# Reading a nanobody interface, substitution by substitution

The target is a transcription elongation factor from Flavobacteriales, possibly a single domain of it: MEKLQLKKDILEAGKAKMEGVVNDFQERVNELKAAAGNDMQEIASQSESRTGSDIEFMDSLATQLDFAINELETLNRVDINTKHNKVEFGSVVVTDKRNLFVSTGIEEFEVGDKKYFGLSAQAPLYKNMAGCSQGDKVSFNGIEYKVLEVF

The starting binder is a nanobody: QVQLQESGGGLVQAGGSLRLSCAASGRSISSYTMGWFRQAPGKEREFVAAVSKSGGLTYNADSVKGRFTISRDNAKNTVSLQMNSLKPEDTAVYYCAASLLLGWDEKLYLYWGQGTQVTVSS

The site includes a helical face (target V21, F25, R28, F57, L61, Q64, F67), which meets CDR3, and a neighbouring region (target E107, F117, L119 to L125), which meets all three CDRs. Numbering is sequential along each chain, rather than by an antibody scheme.

All structures and binding changes here are computed, not measured in the lab. Substitutions are always in the binder, and each variant is compared with the parent sequence, the best design so far.

## 1. Y32D + S99D

How would Y32D + S99D change predicted engagement with the target? It weakens it sharply. In the parent sequence, Y32 in CDR1 only grazes target R28, and S99 in CDR3 grazes target Q64. With both aspartates, no reliable pose emerges, a loss those faint contacts do not explain.

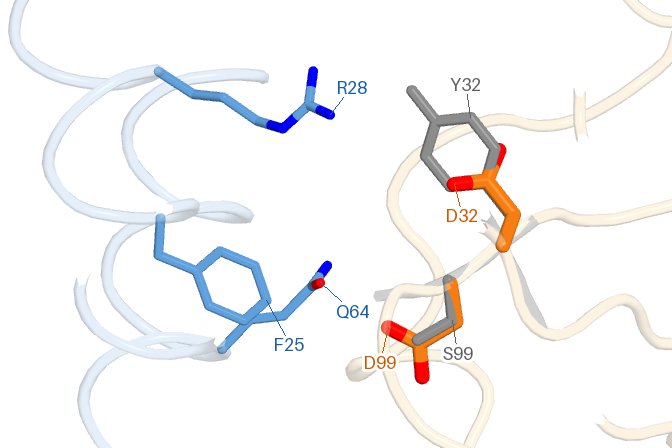
Y32D + S99D laid onto the parent's pose near target F25, R28 and Q64, with old side chains gray, new ones orange and target residues blue. Here and below, any dashes link polar atoms that lie close in one sampled model; some don't hold up in repeat predictions, and the text doesn't count them.

## 2. Y59D

What is the predicted binding consequence of Y59D? Improvement. The CDR2 tyrosine lies against target L119, A123, P124 and L125. Aspartate keeps P124 and L125, meets target F140 and hydrogen-bonds to the L125 backbone, while binder L102 gains target I106. A short hydrogen-bond acceptor seems to suit this spot better than a ring. Y59D is carried forward.

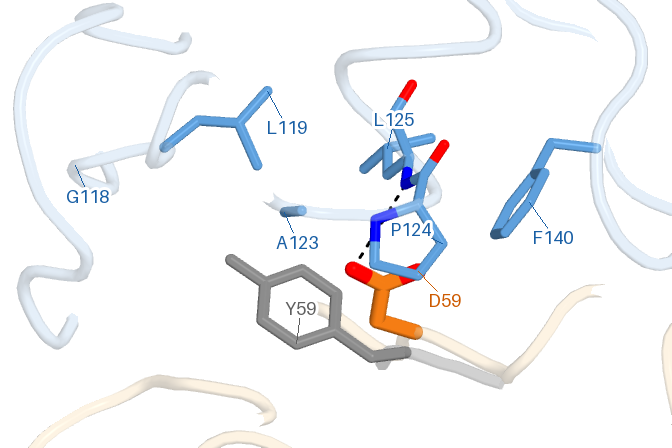
Y59D beside target L119, A123, P124, L125 and F140.

## 3. Y109N

Is Y109N predicted to bind less well than the parent sequence? Yes, much less well. Y109 in CDR3 hydrogen-bonds to target Q64 through its backbone. Asparagine has the same backbone atoms, yet the complex becomes uncertain, so perhaps the ring supports the loop's shape.

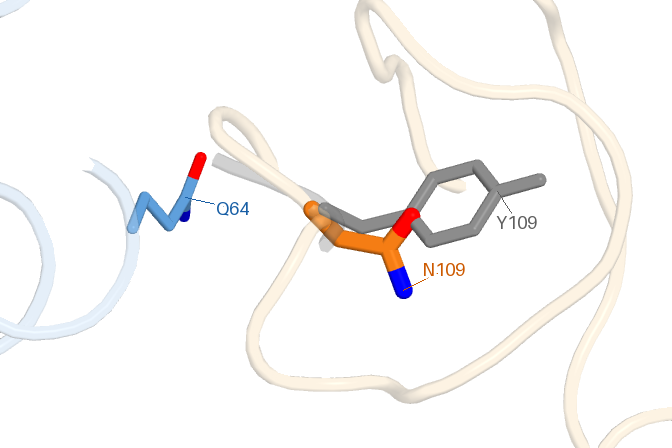
Y109N laid onto the parent's pose beside target Q64.

## 4. T33Y + Y109I

Should we expect T33Y + Y109I to give the target a stronger partner? No, a far weaker one. T33 in CDR1 hydrogen-bonds to target E107, and Y109 to target Q64. Tyrosine may be too long at 33, and 109 again loses its ring, but without a settled pose we cannot separate the effects.

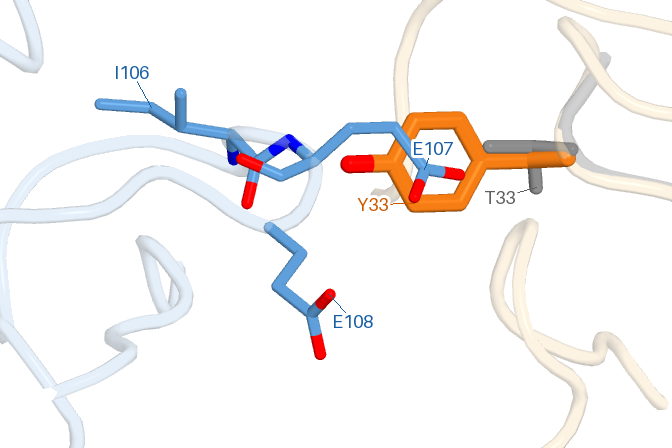
T33Y laid onto the parent's pose near target I106, E107 and E108.

## 5. G56L + L110D

What does G56L + L110D do to modelled engagement? It weakens it greatly, leaving no convincing pose. G56 in CDR2 makes a backbone hydrogen bond to target R98, and L110 in CDR3 rests on target F57, L61 and Q64. Leucine could strain the glycine's turn, and aspartate would put charge on a largely hydrophobic patch.

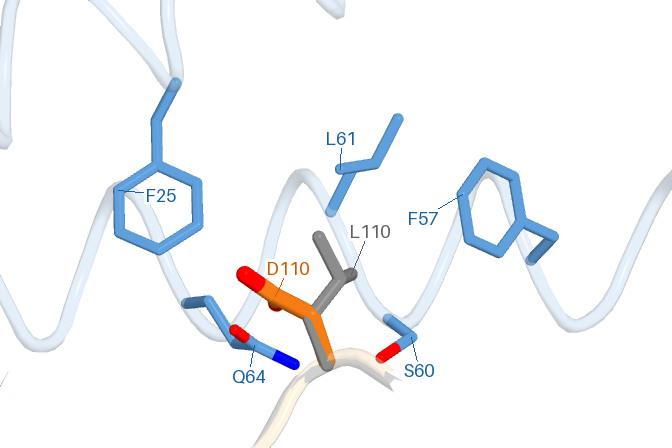
L110D laid onto the parent's pose near target F57, L61 and Q64.

## 6. T33S + D59Y

How would we sum up the predicted effect of T33S + D59Y? A steep decline, with no dependable placement. Restoring tyrosine gives up the aspartate that bonds to target L125. Serine keeps the hydroxyl that T33 offers target E107, but lacks the methyl that may orient it.

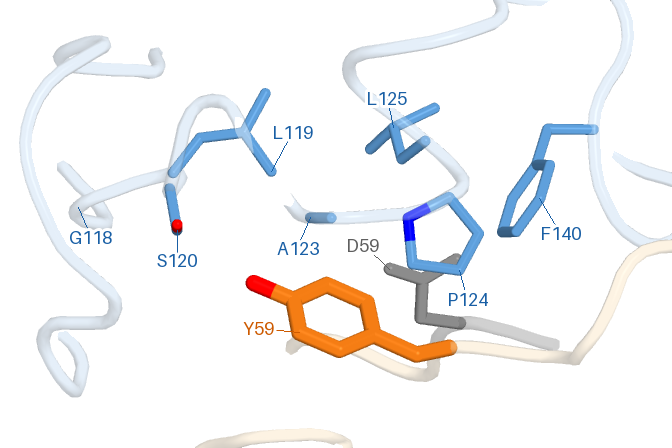
D59Y near target L119, P124, L125 and F140.

## 7. S52T + K107P

Does S52T + K107P bind less well in the model? No, it binds better. In CDR2, threonine keeps serine's contact with target F117 and adds target E107. In CDR3, lysine only brushes target Q64, whereas proline makes a backbone hydrogen bond to it. Binder W104 also gains target G105 and L119. An extra methyl or a stiffer loop could be responsible, and both substitutions are carried forward.

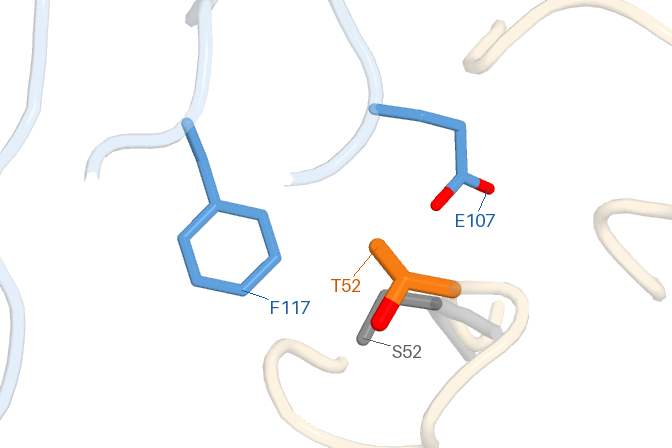
S52T beside target E107 and F117.

## 8. L57M + L102F

Is L57M + L102F a stronger predicted partner for the target? No, a much weaker one. L57 in CDR2 sits against target L100 and F117, and L102 in CDR3 against target G105 and I106. Both replacements are hydrophobic, yet the pose becomes unreliable, suggesting that shape matters at one or both positions.

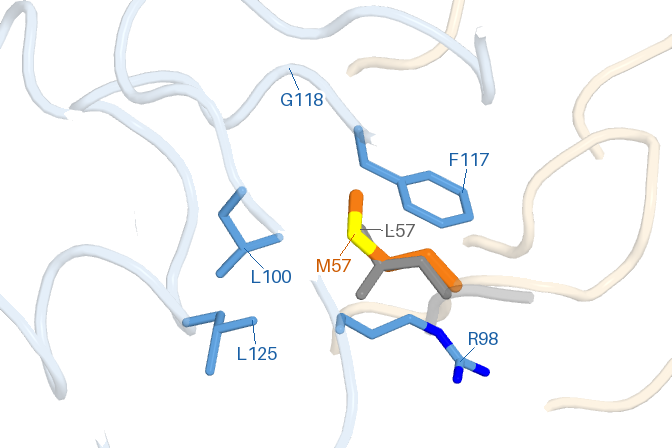
L57M near target R98, L100 and F117.

## 9. D59E

How would D59E alter computed engagement? It weakens it severely. Aspartate touches target P124 and bonds to the backbone of target L125. Glutamate carries the same charge one methylene farther out and yields no trustworthy pose. Charge alone is apparently not enough, and reach matters.

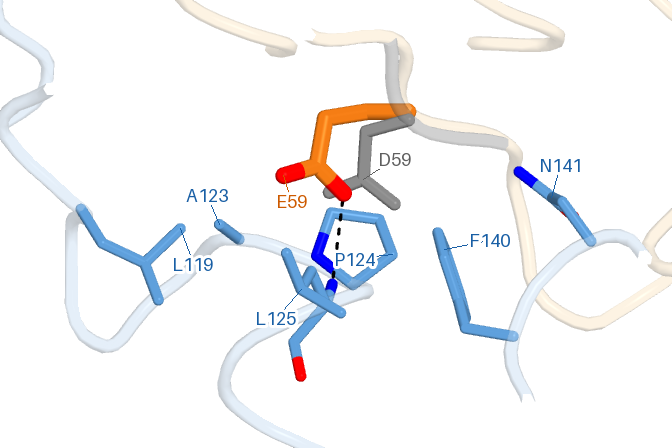
D59E near target P124, L125 and F140.

## 10. S99A

What is the predicted binding consequence of S99A, in brief? A large decline. S99 has no steady target contact in the parent sequence, so contacts cannot explain why alanine leaves the complex unresolved. The hydroxyl may help organize CDR3.

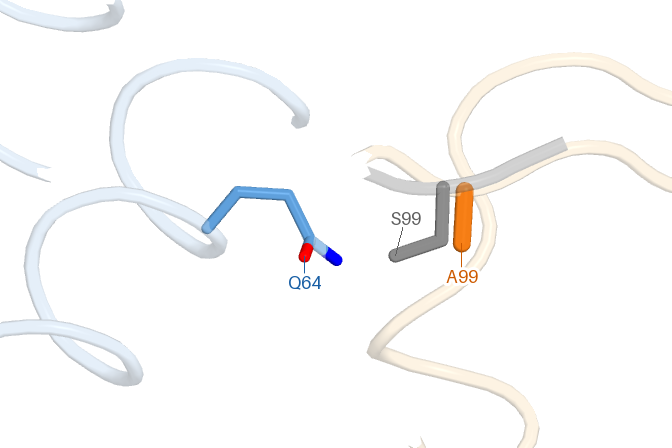
S99A near target Q64.

## 11. D59M + L101I

Is D59M + L101I expected to bind less well than the parent sequence? Yes, far less well, with no clear pose. Methionine cannot reproduce aspartate's hydrogen bond to target L125. L101 in CDR3 nestles among target M18, V21, F25 and A68, where isoleucine branches closer to the backbone. Either substitution could be costly.

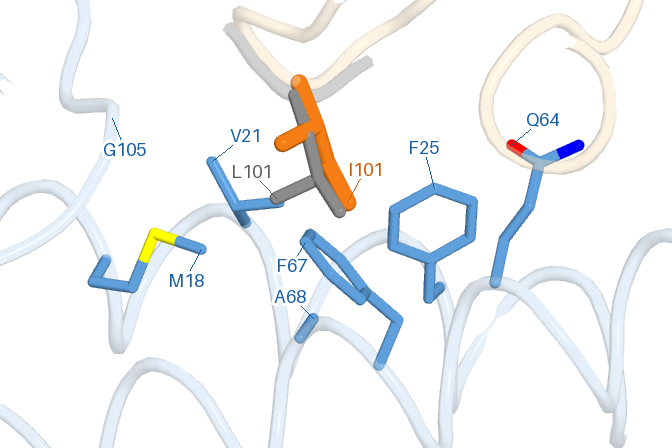
L101I among target M18, V21, F25 and A68.

## 12. T33I + L110I

Would T33I + L110I give the target a stronger partner in the prediction? No, a far weaker one, whose placement is uncertain. Isoleucine lacks the hydroxyl that T33 offers target E107. At 110 it stays hydrophobic but presents a different shape to target F57, L61 and Q64.

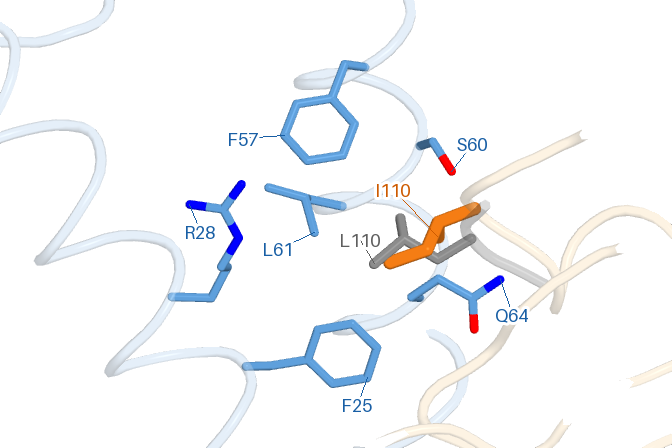
L110I near target F57, L61 and Q64.

## 13. L101F

How does L101F affect predicted engagement? It leaves it about unchanged. Phenylalanine meets target M18, V21, F25 and A68, just as leucine does. This hydrophobic patch seems to have room for a ring without rewarding it, and the parent sequence keeps leucine.

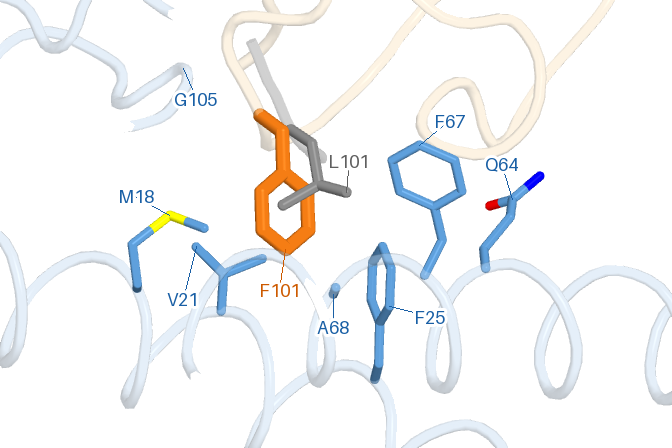
L101F among target M18, V21, F25 and A68.

## 14. Y32R + L110M

What does the model make of Y32R + L110M, in short? A marked decline, without a credible pose. Y32 skims target R28, so arginine could bring like charges together. Methionine puts a more flexible chain where leucine meets target F57, L61 and Q64. We cannot tell which matters more.

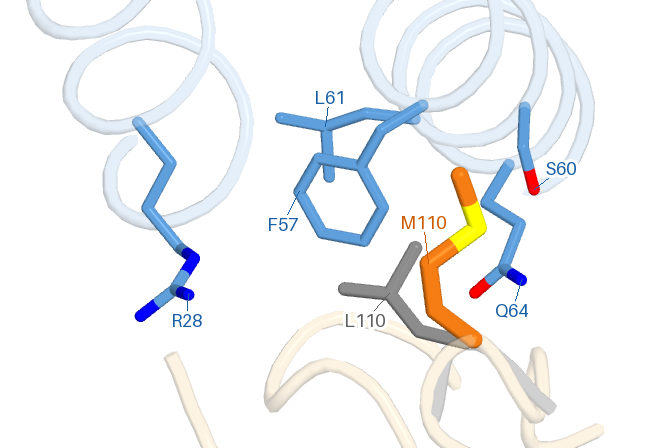
L110M laid onto the parent's pose near target F57, L61 and Q64.

## 15. T52D + D59Y

Is T52D + D59Y predicted to bind less well? Yes, much less well, and no firm pose remains. T52 lies against target E107 and F117, so aspartate would set one carboxylate near another. Tyrosine at 59 again removes the side chain that bonds to target L125.

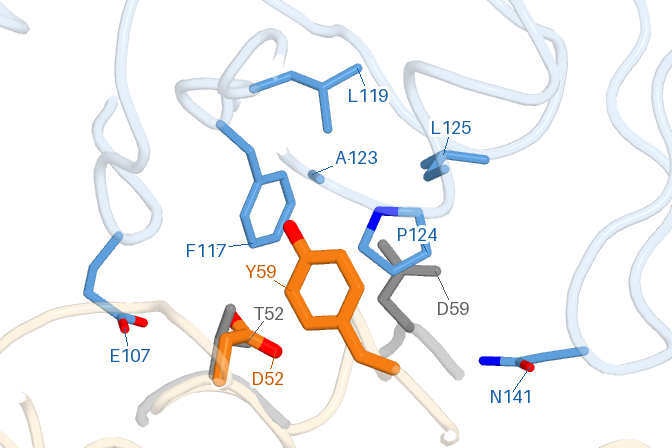
T52D + D59Y near target E107, F117, P124 and L125.

## 16. S54G + L108A

Does S54G + L108A offer the target a stronger modelled partner? Yes, it does. In CDR2, glycine gives up serine's marginal contact with target E108. In CDR3, alanine keeps leucine's contact with target F67 and adds a backbone hydrogen bond to target Q64. Binder S99 now bonds to Q64 too, while binder P107 loses that bond and binder L57 leaves target L100. Smaller side chains may let the loops resettle, though neither is tested alone. Both are carried forward.

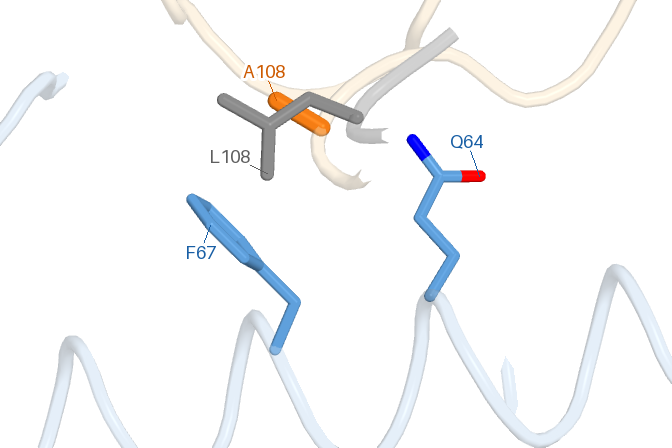
L108A beside target Q64 and F67.

## 17. T52L + Y111W

How would T52L + Y111W change computed engagement? It weakens it greatly, leaving the pose in doubt. Leucine could crowd the space where T52 meets target E107 and F117. Y111 in CDR3 rests on target F57 and hydrogen-bonds to target R28, and tryptophan is bulkier and lacks its hydroxyl.

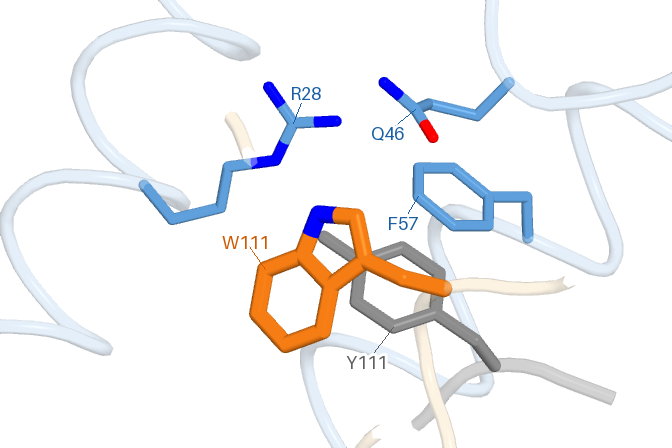
Y111W near target R28, Q46 and F57.

## What this target wants from a binder

The best design is variant 16, which carries S52T + S54G + Y59D + K107P + L108A and is predicted to bind far better than the start, with a confident interface: QVQLQESGGGLVQAGGSLRLSCAASGRSISSYTMGWFRQAPGKEREFVAAVTKGGGLTDNADSVKGRFTISRDNAKNTVSLQMNSLKPEDTAVYYCAASLLLGWDEPAYLYWGQGTQVTVSS

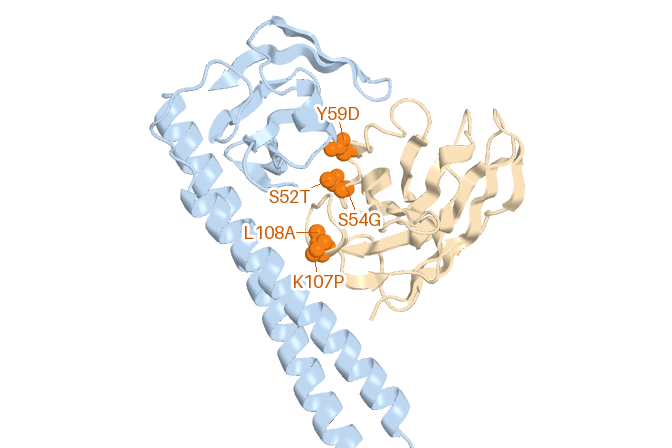
The final complex, with the target pale blue, the binder pale orange and side chains that differ from the start as orange spheres.

The predictions favor hydrophobic CDR3 side chains on the helical face: leucine or phenylalanine at 101 against target M18, V21 and F25, and L110 and Y111 against target F57. Nearby, they favor compact P107 and A108 at target F67, with S99 and the A108 backbone bonding to target Q64.

Across the rest of the site, they favor short polar side chains, with binder T33 and T52 at target E107 and, most clearly, D59 at the target L125 backbone. Binder L57 covers target F117, L102 meets target I106, and W104 reaches target L119 and P124.

They disfavor longer residues at 59, alanine at 99 and asparagine at 109. Every variant altering T33 or L110 also fares poorly, though always alongside another substitution. Avoid assuming that similar chemistry makes a safe swap, because in these models a single methylene or hydroxyl can decide the outcome.